Editing a minibinder against a DUF7740 domain-containing protein

The binder covers a mostly helical surface of its target, a DUF7740 domain-containing protein. Leucine, valine, alanine and threonine side chains form a largely nonpolar patch, bordered by acidic and basic residues.

Target sequence: MSEVSREVCEEYLDALVTVELAAKLAQKDGRKVNGAIRATVNALLPRLSDRKVHGIFTGLARQPFPDGALKMLRRQLDSMVGEPA

Starting minibinder, 71 residues: MSLAEALLEVLRDNPEVLFKYARRLREYVRTDPSDEAWQELYREIAAEYLPDYAGARLSASDRREIRDALA

Here is the predicted structure of the unmutated complex.
């Protein structure tokens, strides 16, 4: 992670926030949150230029419980980049 | 259908739009900036994705609904 460029961290953050917002929208609408996470990730994958970021989100879409895995990714990001807002 | 509902439907149905505006939306939800800032963000999205509503103004109720959905 110390080798990760700022552009890669920003792409990771953009993708993470997108998936988190999609999950919140699904939850608000009473839709299946895990389906919404998977659909959103699959739509984003072609737009992810960094191979590590692409791999992380490919793995997220494969999880049996992507909502739990999403929370883990958020915690990991917060620990690497410092204070959450 | 409210403007908030229309905007949220665009974001829900179009992940690429959500990706383009993700950090601004999260920042705006967290900070709740001025009505003018919200109106400007809405207009940017609506000009492309809701052309029939691009000139409409967000009410305070619309702002609350958007914030609550994305909070």
């Amino acid at each position: 992670m110390s080798e990760v460029s700022r552009e890669v961290c920003e792409e990771y953050l953009d993708a993470l926030v997108t998936v988190e917002l999609a999950a919140k929208l699904a939850q608000k609408d009473g839709r299946k949150v895990n389906g919404a996470i998977r659909a959103t990730v699959n739509a984003l994958l072609p737009r992810l230029s960094d191979r590590k970021v692409h791999g992380i989100f490919t793995g997220l879409a494969r999880q049996p419980f992507p909502d739990g895995a999403l929370k883990m990714l958020r915690r990991q990001l917060d620990s690497m980049v410092g204070e959450p807002a | 259908m409210s403007l908030a509902e229309a905007l949220l439907e665009v974001l829900r149905d179009n992940p690429e739009v959500l990706f383009k505006y993700a950090r601004r939306l999260r920042e705006y939800v967290r900070t709740d900036p001025s009505d003018e800032a919200w109106q400007e963000l809405y207009r940017e999205i609506a000009a492309e994705y809701l052309p029939d509503y691009a000139g409409a103004r967000l009410s305070a109720s619309d702002r609350r609904e958007i914030r609550d959905a994305l909070a």

The binder's helix 2 lies across target V17, T18, L21 and A22, while helices 1 and 4 meet the area around target L25. All structures and changes in binding described here are computational predictions, and none has been measured.

1. Q: What happens with R23->K, which swaps one positive side chain for another in the binder's helix 2? A: The design ranks about the same. Arginine lies against target D14 and forms a salt bridge with it, whereas lysine only grazes target L13 and D14. That salt bridge appears to add little in this setting, and the starting design remains the best design so far.

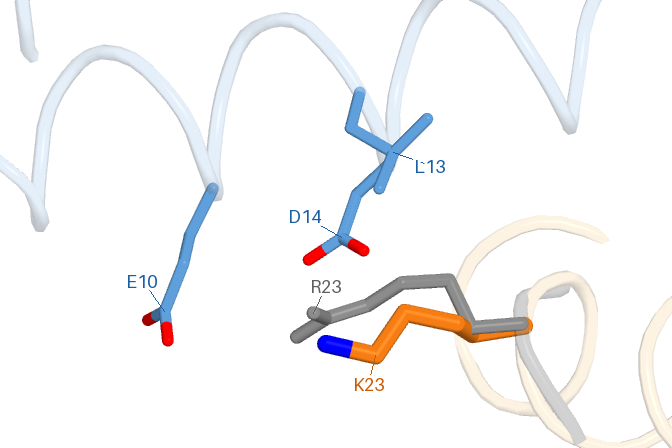
R23->K near target E10, L13 and D14, with the old side chain in gray, the new one in orange and target residues in blue. These views use one predicted model apiece and draw its polar contacts as dashes; the text goes by what most predictions agree on, which may be fewer bonds.

2. Q: Farther along helix 2, what does R30->I do? A: The modelled interaction gets stronger. A long, charged side chain becomes a compact, nonpolar one, but neither keeps a consistent contact with the target, so the contacts do not explain the gain. I30 is carried forward.

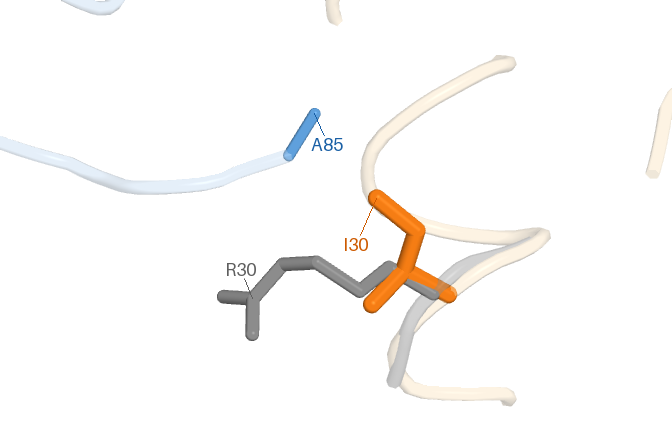
R30->I, shown with target A85.

3. Q: How does the design respond to L70->I in helix 4? A: It is expected to be a weaker binder. Leucine reaches target L21 and L25, while isoleucine keeps only L21. Elsewhere, binder R12 gains packing against target D29, and binder F19 loses target L48. Isoleucine is similarly nonpolar but branches closer to the backbone, a shape that may span the target's leucines less well. L70 stays.

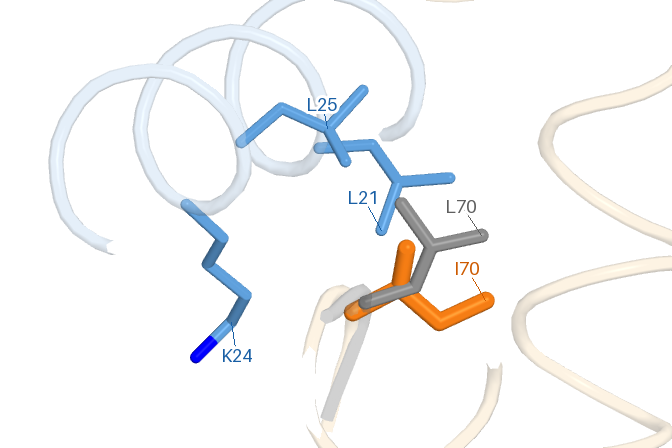
L70->I beside target L21, K24 and L25.

4. Q: What if helix 2 takes P15->M, L18->N and A22->T together? A: The design ranks far lower. Before the edits, binder P15 rests on target T40 and A43, binder L18 on target T18, L21 and A22, and binder A22 on target V17 and T18. The variant cannot be placed reliably, so its contacts are unknown. Bringing polar groups onto a nonpolar patch is plausibly costly, but no single edit can be blamed. None is kept.

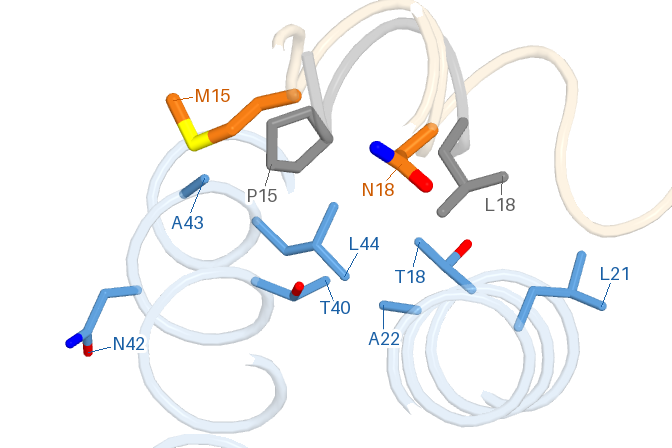
P15->M and L18->N, with the variant laid onto the earlier design's pose, near target T18, L21, A22, T40 and A43.

5. Q: How do E16->D, L18->Q and R23->T fare as a set in helix 2? A: The modelled interaction gets much weaker. Binder D16 forms a salt bridge with target R47, where E16 simply packed. Binder Q18 keeps target L21 and A22 but loses T18. Binder T23 hydrogen-bonds to target D14, replacing arginine's salt bridge there and its packing against target E10, L13 and D14. The new polar contacts may not repay the lost packing, though the effects cannot be separated. The set is dropped.

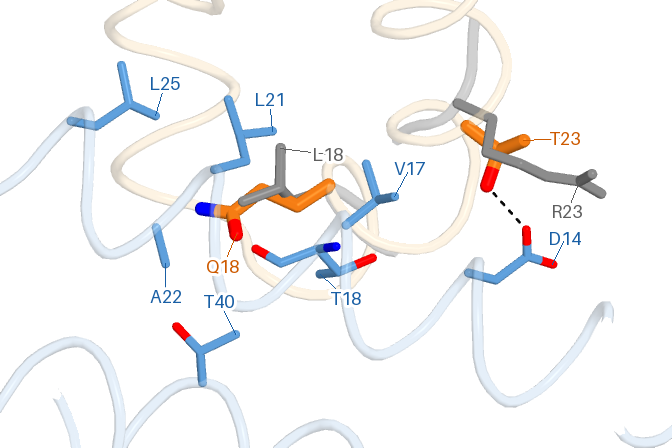
L18->Q and R23->T near target D14, T18, L21 and A22.

6. Q: What comes of E16->R, a charge reversal in helix 2? A: The ranking hardly moves. Arginine lies against target R47 as glutamate does, now bringing like charges close together. Both arginines are flexible, and water may soften their repulsion. The edit is not adopted.

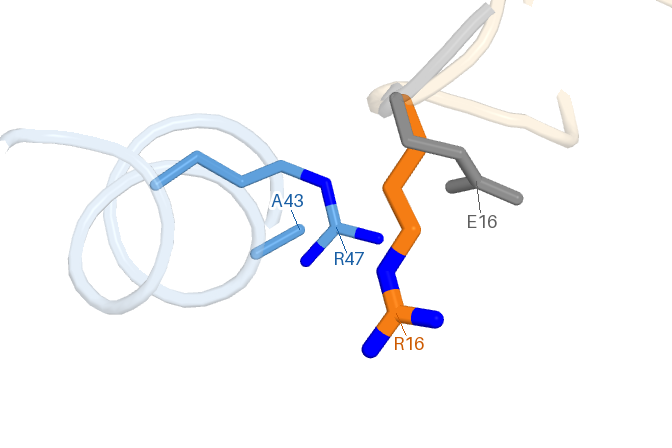
E16->R beside target A43 and R47.

7. Q: What is the effect of R26->Q, also in helix 2? A: This design is expected to be a stronger binder. Arginine touches target V17 and forms a salt bridge with target E20, but also sits near the positive target R74. Neutral glutamine keeps the V17 contact and has neither charge interaction. Binder F19 also loses target L48. One reading is that relief from repulsion outweighs the lost salt bridge. Q26 joins I30 in the best design so far.

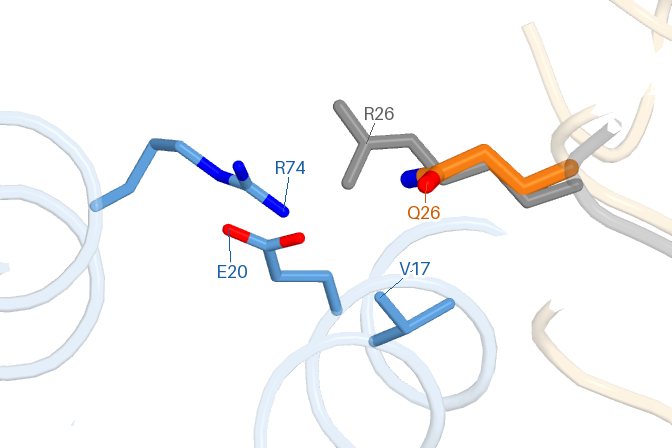
R26->Q among target V17, E20 and R74.

8. Q: Suppose E16->D and L25->K in helix 2 come with A71->M at the binder's tail: what follows? A: The variant ranks far lower. Beforehand, binder E16 rests against target R47, binder L25 brushes target L21, and binder A71 makes a backbone hydrogen bond to target K24. Afterward, the predicted arrangement is too uncertain to read contacts from, and this trial alone cannot say which edit is responsible. All are discarded.

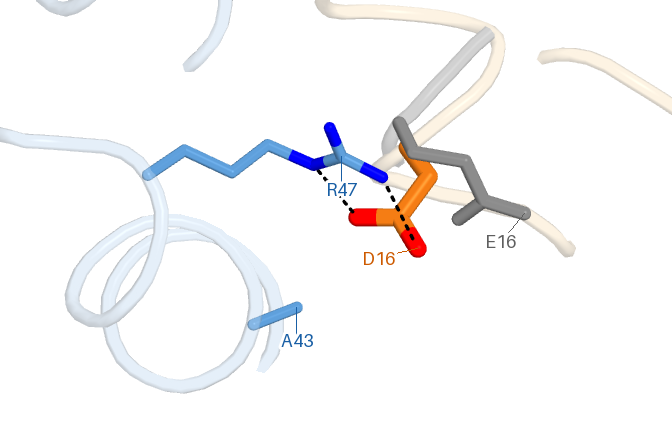
E16->D, shown with target A43 and R47.

9. Q: What happens when F19->R trades an aromatic ring in helix 2 for a positive charge? A: Predicted binding is about unchanged. Phenylalanine contacts target D14, A15, T18, L44 and R47. Arginine retains only T18 and L44, and binder P15 loses target T40. Arginine's hydrocarbon stem may supply enough of the ring's packing to hold the design level. The best design so far is unaltered.

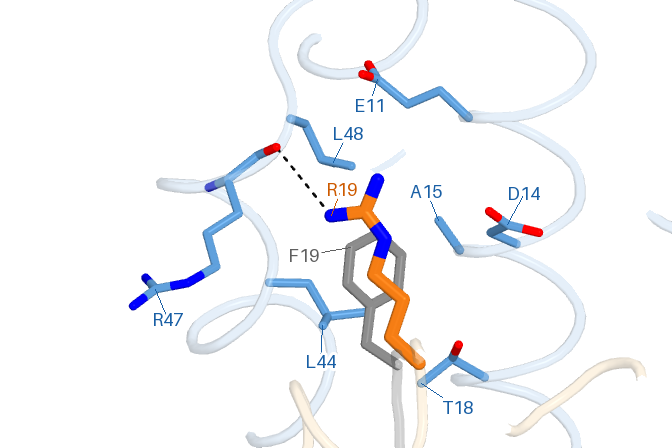
F19->R near target D14, A15, T18, L44 and R47.

10. Q: How does A71->Y, in the binder's terminal loop, affect the design? A: It ranks about level with the best design so far. Alanine and tyrosine make the same backbone hydrogen bond to target K24, and the ring adds no contact. A bond made through the main chain probably depends little on the side chain. A71 stays.

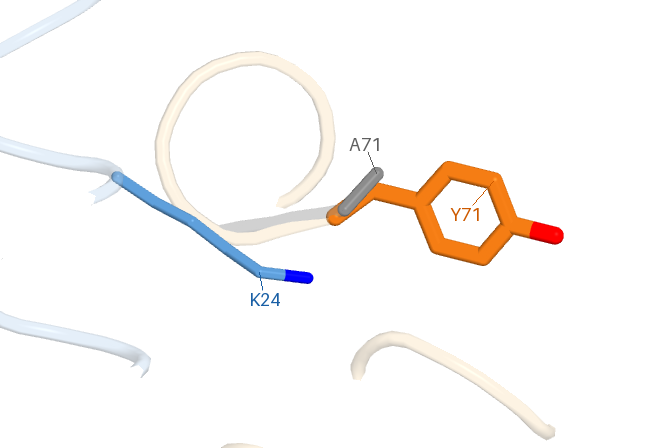
A71->Y beside target K24.

11. Q: What does R23->A do by shortening a helix 2 side chain to a methyl group? A: The modelled interaction stays much the same. In the best design so far, arginine forms salt bridges with target E10 and D14 and lies against target L13, D14 and V17. Alanine just skims D14. The contacts do not explain why so much can go at so little cost. The edit is not kept.

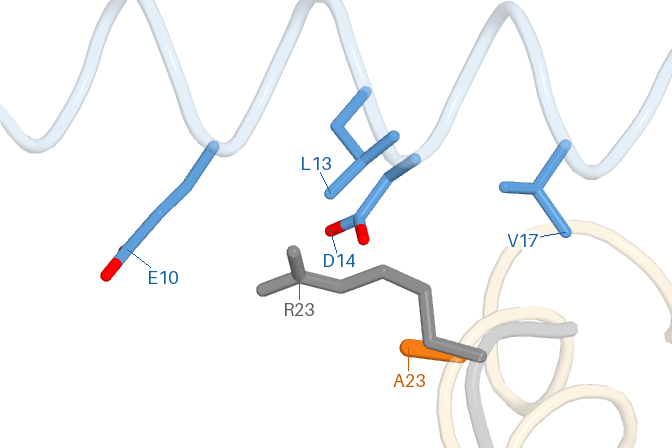
R23->A near target E10, L13, D14 and V17.

12. Q: How does R23->K fare now that the binder carries Q26 and I30? A: It ranks lower. Lysine makes only glancing contact with target E10 and D14, giving up arginine's salt bridges and packing. Yet alanine gives those up without penalty, so their loss is not a sufficient explanation. This same edit is neutral in trial 1, which suggests that its effect depends on the surrounding design. R23 stays.

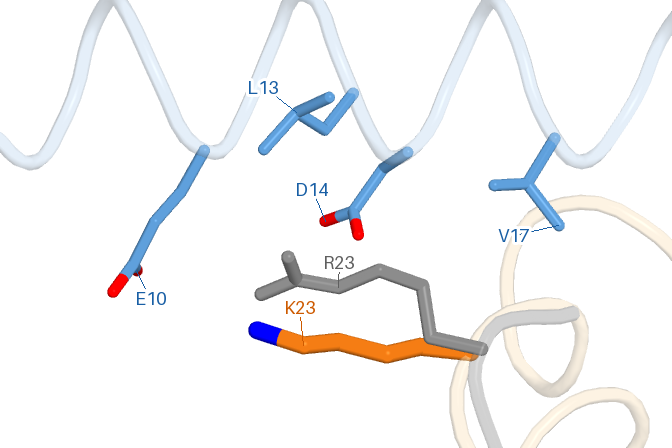
R23->K near target E10, L13, D14 and V17.

13. Q: What does E16->D do on its own in helix 2? A: Expected binding is essentially the same. The shorter acid turns packing against target R47 into a salt bridge, while binder P15 loses target T40. These changes may cancel, or both may be minor. The result points toward the accompanying edits as likelier causes of the losses in trials 5 and 8. D16 is not adopted.

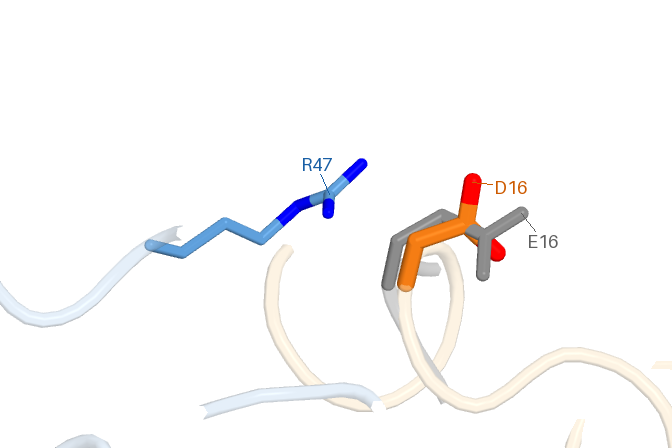
E16->D beside target R47.

14. Q: What follows from L25->Y in the binder's helix 2? A: The design is expected to be a much weaker binder. Leucine lightly touches target L21, and tyrosine makes no lasting target contact. Binder F19 and R23 gain packing against target L48 and E10, respectively. These contacts do not account for so large a loss. The leucine may instead support the binder's own fold, which would also fit trial 8, where it becomes lysine. Binder L25 stays.

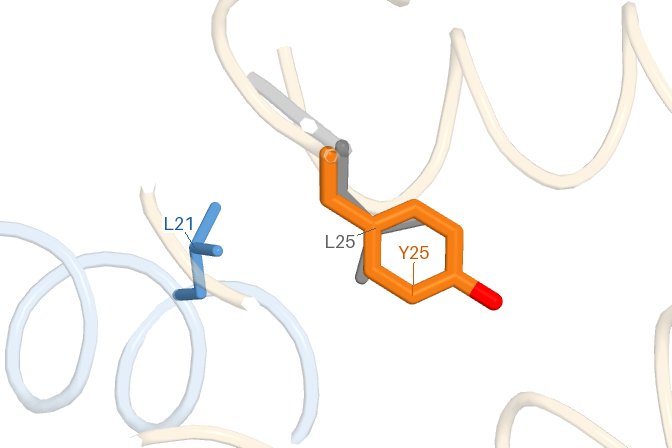
Binder L25->Y, shown with target L21.

15. Q: What happens when E16->L and F19->R in helix 2 are combined with Y49->N in helix 3? A: The modelled interaction gets stronger. Binder L16 lies against target R47, as glutamate did. Binder R19 keeps target T18 and L44 while losing the ring's contacts with target D14, A15 and R47. Binder position 49 has no persistent target contact before or after. Since F19->R alone is neutral, the gain probably involves the other edits or the combination. Leucine may suit the hydrocarbon stem of target R47, but no trial isolates it. All three edits are carried forward.

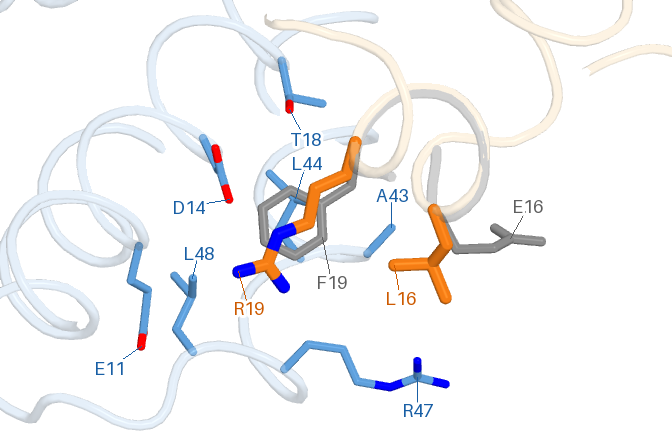
F19->R and E16->L near target D14, T18, L44 and R47.

16. Q: How does the design take L70->F in helix 4? A: Its rank is about unchanged. Phenylalanine reaches target L21 and L25, just as leucine does. Binder L25 gains packing against target L21, while binder R12 and A69 lose packing against target D29 and K28, respectively. Taken with the isoleucine result, this suggests that spanning both target leucines matters more than side-chain size. L70 is retained.

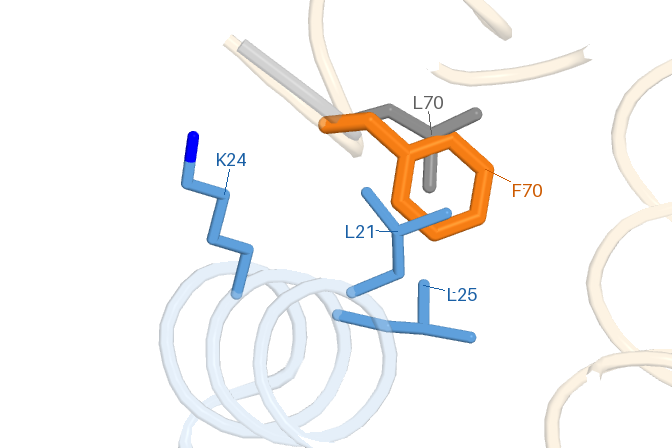
L70->F beside target L21, K24 and L25.

17. Q: What is the result of A22->F in the binder's helix 2? A: The modelled interaction gets far weaker. Alanine sits against target V17 and T18, whereas phenylalanine touches target D14, V17 and L21. Binder Q26 gains target L21, and binder D68 gains a backbone hydrogen bond to target K28. However, binder L8 loses target L25, and binder R23 loses its salt bridge to target E10 and its packing against target L13. Such scattered changes suggest that the ring is too bulky for the site and shifts the binder. Alanine stays.

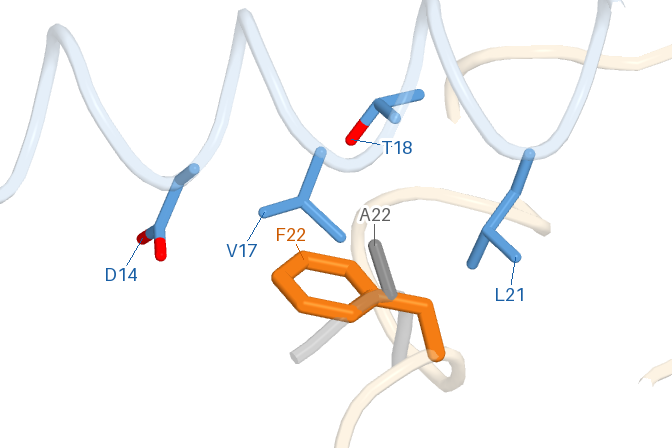
Binder A22->F among target D14, V17, T18 and L21.

The best design overall comes from trial 15 and carries E16->L, F19->R, R26->Q, R30->I and Y49->N. It is expected to be a much stronger binder than the starting design, and its interface is predicted with confidence.

Final sequence: MSLAEALLEVLRDNPLVLRKYARRLQEYVITDPSDEAWQELYREIAAENLPDYAGARLSASDRREIRDALA

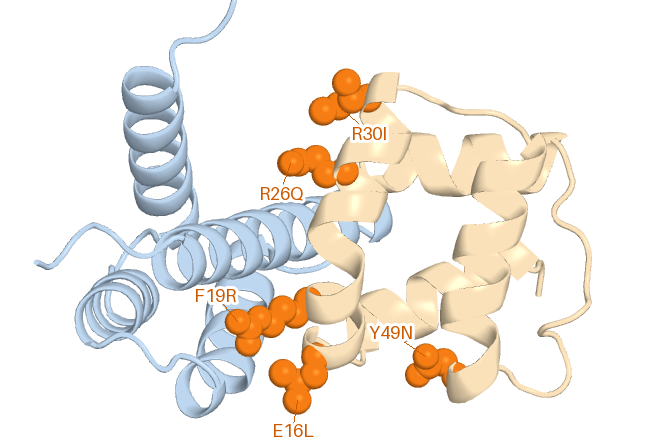
The whole final complex, with the target in pale blue, the binder in pale orange and side chains that differ from the start as orange spheres.

What, then, does this target want from a binder? The predictions favor closely fitted nonpolar side chains over target V17, T18, L21, A22 and L25. On the binder, that means a small alanine at position 22, leucine or phenylalanine at 70, and probably leucine at 18, although that position is edited only alongside others. Binder L8 and P15 extend the packing, and binder L25 is favored despite its slight contact with the target.

Around that patch, the predictions favor neutral glutamine over arginine at binder position 26, near target R74. Isoleucine is favored at 30 for reasons the contacts do not reveal, and binder L16, R19 and N49 are favored as a set. Binder R23 pairs with target E10 and D14, though alanine does about as well. Binder positions 16, 19 and 71 tolerate the single edits tried.

The binder edits to avoid, by these predictions, are a bulky ring at 22, tyrosine at 25, isoleucine at 70, lysine at 23 once Q26 and I30 are present, and combinations that put polar side chains at 18 or 25.